# Minibinder design against RpfG

The target is the cyclic di-GMP phosphodiesterase response regulator RpfG from Bacillota, possibly a single domain of it.

Target sequence: MIKTRYKIQEYFSKETKIHCNRVEQYTKAMAEELRLSEYDTKMLTVAARYHDIGKYYIPEKILNAPRPLTGLERKVIDMHAYYGYEACMEYGLEKDICELILLHHGTHKYRTLTDEQISDFAKEYFQILMAADIYDALISDRVYRRAMDHDRALDIVAENPEIKRWVFLALEKISLC

Starting minibinder, 63 residues: MMSSKEVEELIKKLLEKIDEVAKGGSITEEDFYEIQEMMFKLRKYLSREDIKKLQNIFLDAQS

Predicted complex (target, then binder):
């Protein structure tokens, strides 16, 4: 049995596509606010576009559950970061893009790779994608939860220990403009 | 690159590990990642539907 990247694209839900488009927009705006290079901005925006592609391997019953997830269910869903990394490497995307996707749920969730195997680029910039992703998830309506208001969502992002102040401030700025 | 027989043996090992962990009570992080790594290796040889079925078997065994 041989998997192809074309099958992966065919199975994204409408909600996942909408989410990824918004995260791409937030990530681009944050990169521009931070005055990152054209290269760094491109790596981040492409990573944002594809960051949830690994959901292709996650069972629909937990991915689309009309209820809050259990701890184990959340851990299984979080594996989409690892699957997304692999799918994007197979597609031939830049290593920097793939590693941003690997880390977008935090550094403590990539136990299959060592810190030496992850580039300094990905370690420095993953927080931008992570912050945009968390923010969009909080301010968006979900089947089981109404959208959170803007200020509450920003407070939650600010409290995340993996998101540095300079990343949070960029998000706050682009969200108020 | 794994042969068809090696793939079948890994699936069997995965299912046995899932059963073993389910009988042992709460799952450790070590066991969780061991199970997920076996599924990760299998993704190159199995269909999307087969991987999702294995994940459902794992989730159901722990419920």
């Amino acid at each position: 049995m041989i998997k192809t990247r074309y099958k992966i694209q065919e199975y994204f839900s409408k909600e996942t596509k909408i989410h990824c488009n918004r995260v791409e927009q937030y990530t681009k705006a944050m990169a521009e606010e931070l005055r990152l290079s054209e290269y760094d901005t491109k790596m981040l925006t492409v990573a944002a576009r594809y960051h949830d592609i690994g959901k292709y391997y996650i069972p629909e019953k937990i991915l689309n559950a009309p209820r809050p997830l259990t701890g184990l269910e959340r851990k299984v869903i979080d594996m989409h970061a690892y699957y997304g990394y692999e799918a994007c490497m197979e597609y031939g995307l830049e290593k920097d893009i793939c590693e941003l996707i690997l880390l977008h749920h935090g550094t403590h969730k990539y136990r299959t790779l060592t810190d030496e195997q992850i580039s300094d680029f990905a370690k420095e910039y993953f927080q931008i994608l992570m912050a945009a992703d968390i923010y969009d998830a909080l301010i968006s309506d979900r089947v089981y939860r109404r959208a959170m208001d803007h200020d509450r969502a920003l407070d939650i992002v600010a409290e995340n220990p993996e998101i540095k102040r300079w990343v949070f401030l960029a998000l706050e700025k682009i969200s108020l403009c | 690159m794994m042969s068809s027989k090696e793939v079948e043996e890994l699936i069997k090992k995965l299912l046995e590990k899932i059963d073993e962990v389910a009988k042992g009570g709460s799952i450790t992080e070590e066991d969780f990642y061991e199970i997920q790594e076996m599924m990760f290796k299998l993704r190159k040889y199995l269909s999307r539907e087969d991987i999702k079925k294995l994940q459902n078997i794992f989730l159901d065994a722990q419920s």

The site is mostly helical. Target Tyr57, Pro59, Leu72, Val76, Met79 and Tyr83 offer nonpolar surface, alongside charged Glu60, Lys61, Lys75, Glu86 and Glu90. The binder faces it with helices 2 and 3. All structures and effects of changes here are computational predictions, not measurements.

## Round 1: E29D

This helix 2 change is predicted to be neutral. Glu29 only grazes target Lys75, whereas the shorter Asp29 forms a salt bridge with it, to no evident benefit. The starting design remains the current lead.

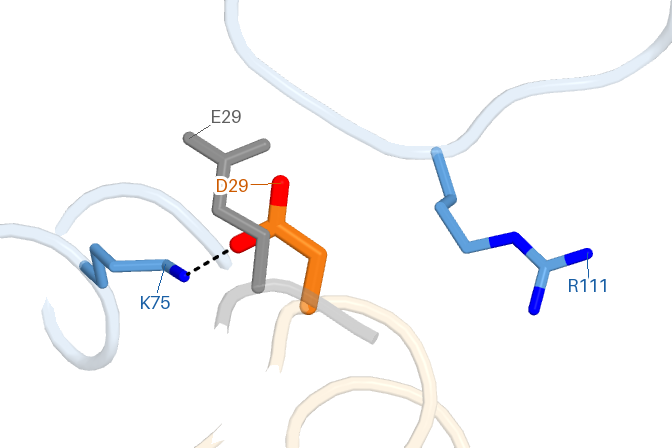
E29D beside target Lys75 and Arg111, with the old side chain gray, the new one orange and target residues blue. Dashes in these pictures mark polar contacts in a single prediction; some don't hold up in repeat predictions, and the text doesn't count them.

## Round 2: F32Y/I51G

Predicted binding is greatly reduced, and both changes are dropped. In the current lead, Phe32 on helix 2 lies against target Leu72, Lys75, Val76 and Met79, and Ile51 on helix 3 meets target Tyr57. The variant cannot be placed reliably. Burying a hydroxyl or putting glycine in a helix could each be responsible.

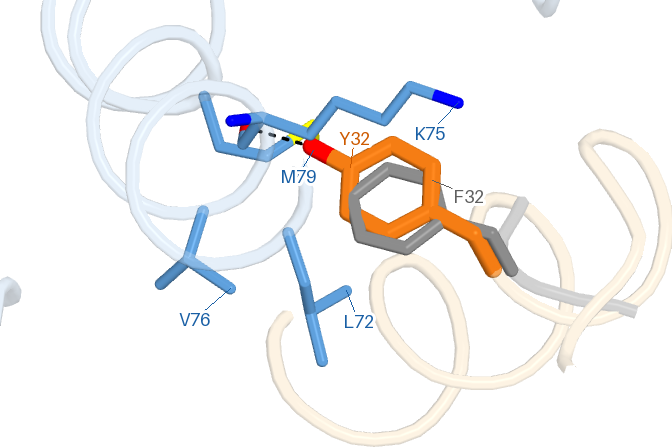
F32Y with target Leu72, Lys75, Val76 and Met79.

## Round 3: R48P/K52Q

This helix 3 pair is predicted to be beneficial and gives the new current lead. Arg48 contacts target Tyr11 and hydrogen-bonds to the target Tyr56 backbone; Pro48 instead rests against target Tyr56 and Tyr57. Gln52 takes over the backbone bond and keeps the lysine's contacts with target Tyr57, Ile58 and Pro59. The salt bridges to target Glu60 disappear, so close fit may matter more than charge, though neither change is tested alone.

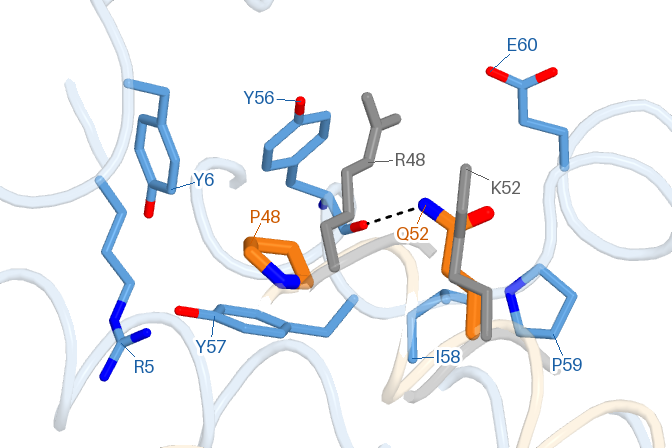
R48P/K52Q with target Tyr56, Tyr57, Pro59 and Glu60.

## Round 4: Q55N

Predicted binding is essentially unchanged, and the current lead stands. On helix 3, the shorter amide still touches target Pro59 and hydrogen-bonds to target Tyr83, which probably explains the tolerance.

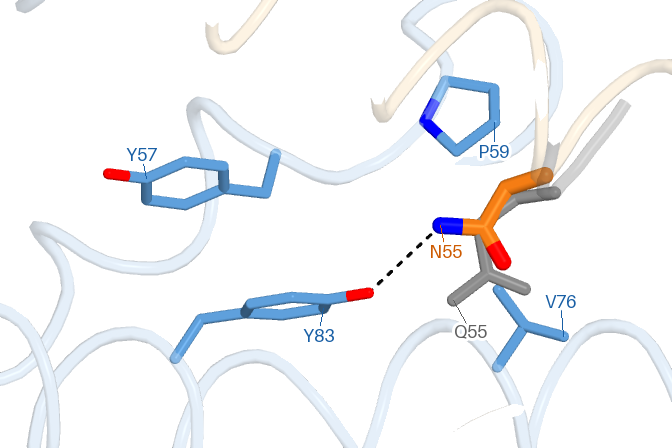
Q55N with target Pro59 and Tyr83.

## Round 5: I51L

The predicted effect is negative, so Ile51 stays. Leucine still meets target Tyr57, but binder Arg43 loses its contact with target Tyr83 and its salt bridge to target Glu86. The different branching may disturb nearby packing.

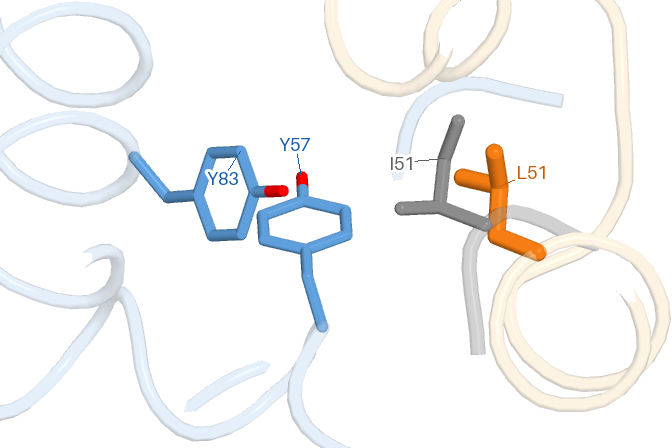
I51L with target Tyr57 and Tyr83.

## Round 6: F32L/F40R/F58D

These changes are predicted to be strongly deleterious and are discarded. Binder Phe32 and Phe58, on helices 2 and 3, share target Leu72 and Val76, while binder Phe40 on helix 2 covers target Tyr82, Tyr83 and Glu86. No dependable binding arrangement emerges for the variant. Aspartate facing nonpolar surface is a plausible cause, but is not isolated.

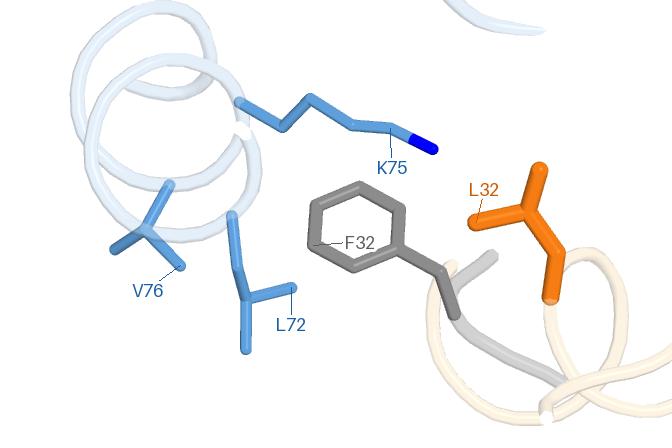
F32L, laid onto the earlier pose, with target Leu72, Lys75 and Val76.

## Round 7: F40Y/Q62Y

Predicted binding is reduced, and neither change is kept. Tyr40 retains target Tyr83 but loses Tyr82 and Glu86. Near the end of helix 3, Tyr62 touches target Leu72 as glutamine does. The lost contacts point toward position 40 without clearing position 62.

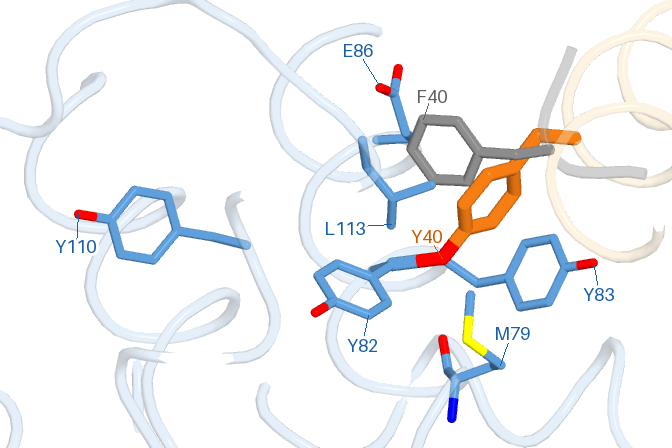
F40Y with target Tyr82, Tyr83 and Glu86.

## Round 8: Q52F

The change is predicted to be deleterious, so Gln52 stays. Phenylalanine still lies along target Tyr57, Ile58 and Pro59, but its ring cannot hydrogen-bond to the target Tyr56 backbone. Binder Arg43 also loses target Tyr83 and its bridge to Glu86. Gains elsewhere, including a salt bridge from binder Lys44 to target Glu90, apparently do not compensate.

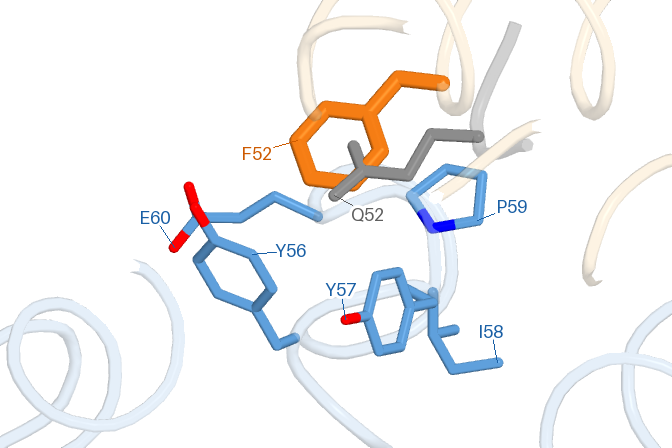
Q52F with target Tyr56, Tyr57, Ile58 and Pro59.

## Round 9: N56I

The predicted effect is neutral, and the change is not adopted. On helix 3, Ile56 keeps the asparagine's contact with target Pro59 but loses target Lys61, as does binder Asp60. That lysine may contribute little.

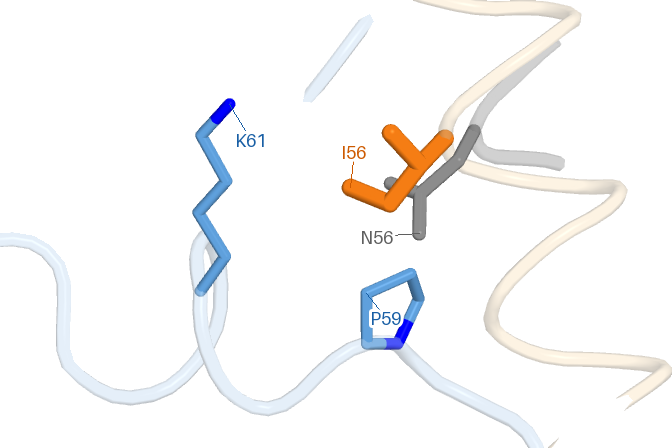
N56I with target Pro59 and Lys61.

## Round 10: Y33Q/R43E/L46Y

Predicted binding is sharply reduced, and the set is dropped. The binder sits differently, with the previously unengaged loop position 46 now meeting target Lys61. On helix 2, Gln33 loses the tyrosine's contacts with target Lys109 and Tyr110, and Glu43 loses the arginine's salt bridges to target Glu86 and Glu90. Repulsion from those acids may contribute.

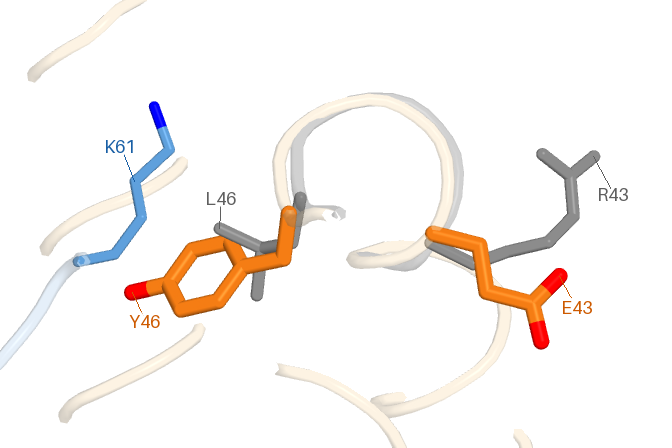
R43E/L46Y with target Lys61, the old binder laid onto the new pose.

## Round 11: I27V/E37V/Q55V

The predicted effect is strongly negative, leaving the current lead in place. Loop residue 27 loses its faint contact with target Leu72, and helix 2 residue 37 moves from target Tyr110 and Thr112 to Tyr82. Val55 gives up both target Pro59 and the hydrogen bond to target Tyr83, a possible cause that cannot be separated from the others.

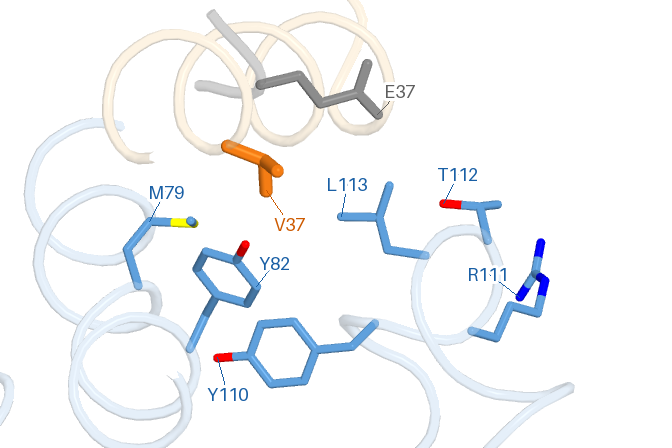
E37V with target Tyr82, Tyr110 and Thr112.

## Round 12: L46Q/Q55V

This pair is predicted to be strongly deleterious and is set aside. The variant has no reliable placement. Leu46 makes no lasting target contact, and Q55V recurs from round 11, so suspicion falls on losing the amide at 55. Leu46 could, however, support the binder's own fold.

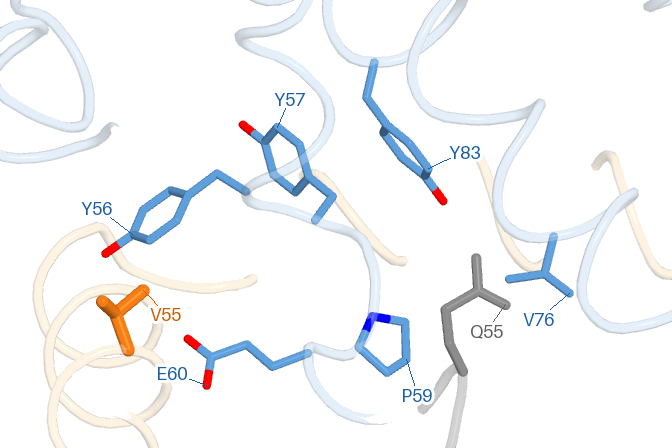
Q55V, laid onto the earlier pose, with target Pro59 and Tyr83.

## Round 13: R43M

Predicted binding is improved, and Met43 joins the current lead. It gives up the salt bridges to target Glu86 and Glu90, stays against target Tyr83 and Glu86, and adds target Tyr57. Despite the nearby acids, this spot seems to suit a flexible nonpolar chain that can fit against the tyrosines.

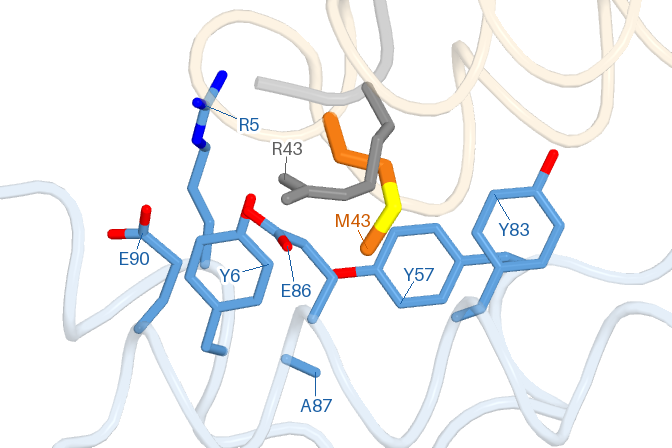
R43M with target Tyr57, Tyr83, Glu86 and Glu90.

## Round 14: I27L/F40I/Q55N

The predicted effect is positive, and all three changes are carried forward. Leu27 settles against target Leu72, which isoleucine only brushes. Ile40 keeps target Tyr83 and trades Met79 and Tyr82 for Glu86, while Asn55 preserves the hydrogen bond to target Tyr83. Binder Met39 also reaches that tyrosine. Since Q55N alone is neutral in round 4, the gain may come from position 27, position 40 or the combination.

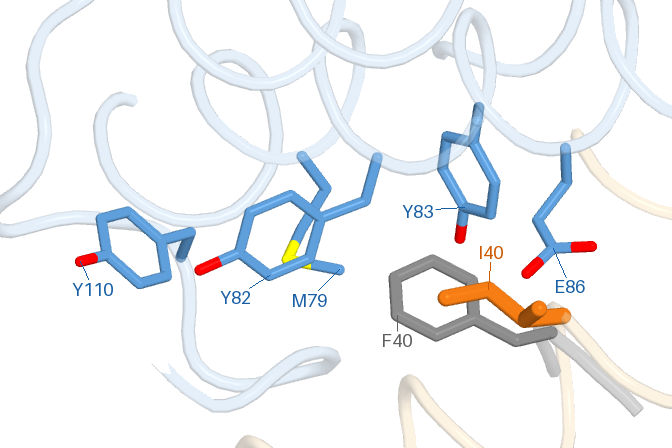
F40I with target Met79, Tyr82, Tyr83 and Glu86.

## Round 15: E29D/Y33N/N56S

Predicted binding is about the same, so the current lead is retained. Asp29 again bridges to target Lys75, Asn33 loses the tyrosine's contacts with target Met79 and Arg111, and Ser56 only skims target Pro59 and Lys61. Either these contacts matter little, or gains and losses cancel.

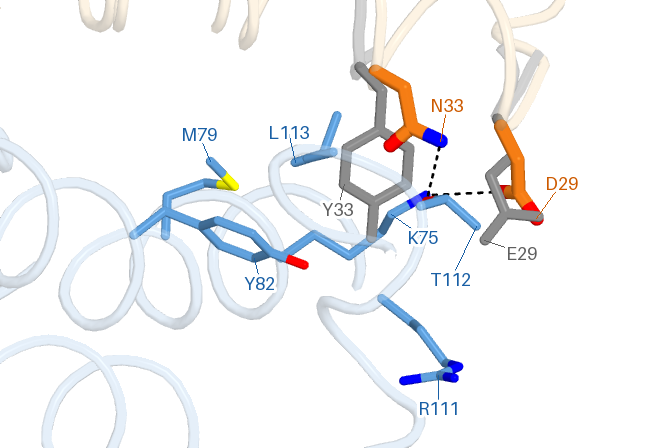
E29D/Y33N with target Lys75, Met79 and Arg111.

## Round 16: F58H

The change is predicted to be strongly deleterious, and Phe58 stays. Histidine leaves target Leu72 and Val76 for Lys61 as the binder shifts, and binder Gln36 loses its hydrogen bond to target Tyr83. The smaller, more polar ring probably cannot anchor the binder on this hydrophobic patch.

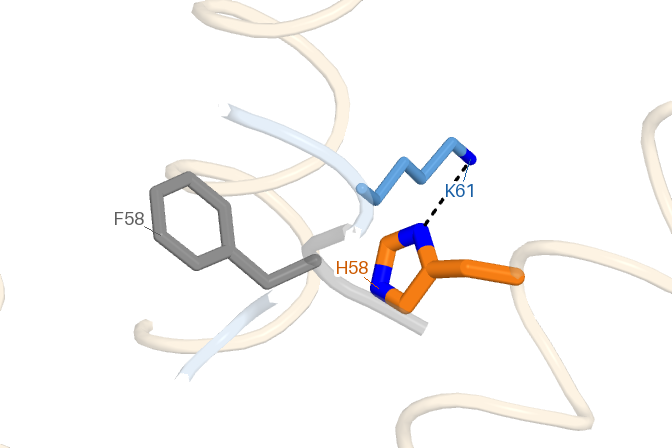
F58H with target Lys61, the old binder laid onto the new pose.

## Round 17: M43V

The predicted effect is neutral, and Met43 is kept. Valine loses target Ala87 but still reaches Tyr57, Tyr83 and Glu86, suggesting that a smaller nonpolar side chain suffices.

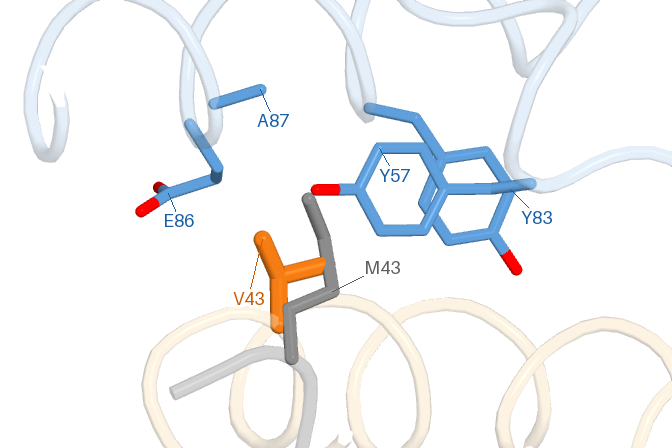
M43V with target Tyr57, Tyr83, Glu86 and Ala87.

## Final design: I27L/F40I/R43M/R48P/K52Q/Q55N

The best design combines rounds 3, 13 and 14, and its predicted binding is greatly improved over the start, with a confidently modelled interface.

Final sequence: MMSSKEVEELIKKLLEKIDEVAKGGSLTEEDFYEIQEMMIKLMKYLSPEDIQKLNNIFLDAQS

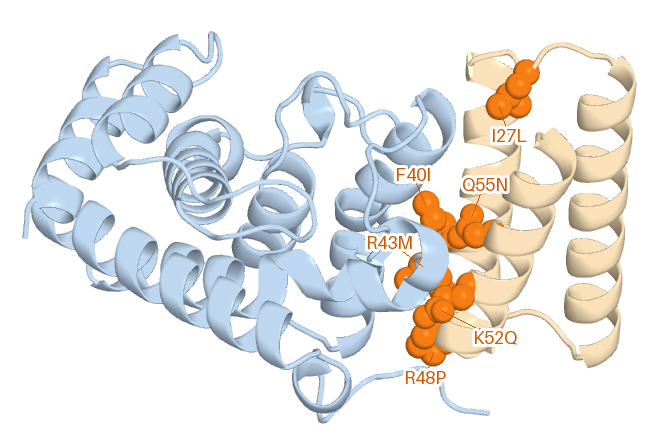
The final complex, with the target pale blue, the binder pale orange and side chains that differ from the start as orange spheres.

## What the predictions favor

The predictions favor hydrophobic cover over target Leu72 and Val76, a patch served by binder Leu27, Phe32, Phe58 and Leu59. Of these, only Phe58 is tested alone. Around target Tyr57 and Tyr83, they favor methionine or valine at binder position 43 and isoleucine over leucine at 51, with binder Ile40 and Pro48 alongside.

The favored polar contacts come from neutral amides: binder Gln52 to the target Tyr56 backbone, and glutamine or asparagine at 55 to target Tyr83. Binder positions 29, 33 and 56 appear tolerant, and salt bridges seem to add little.

Single changes argue against histidine at 58, phenylalanine at 52 and leucine at 51. With less certainty, combined changes warn against replacing Phe32 and against tyrosine or arginine at 40, an acid at 43 or 58, glycine at 51 and valine at 55.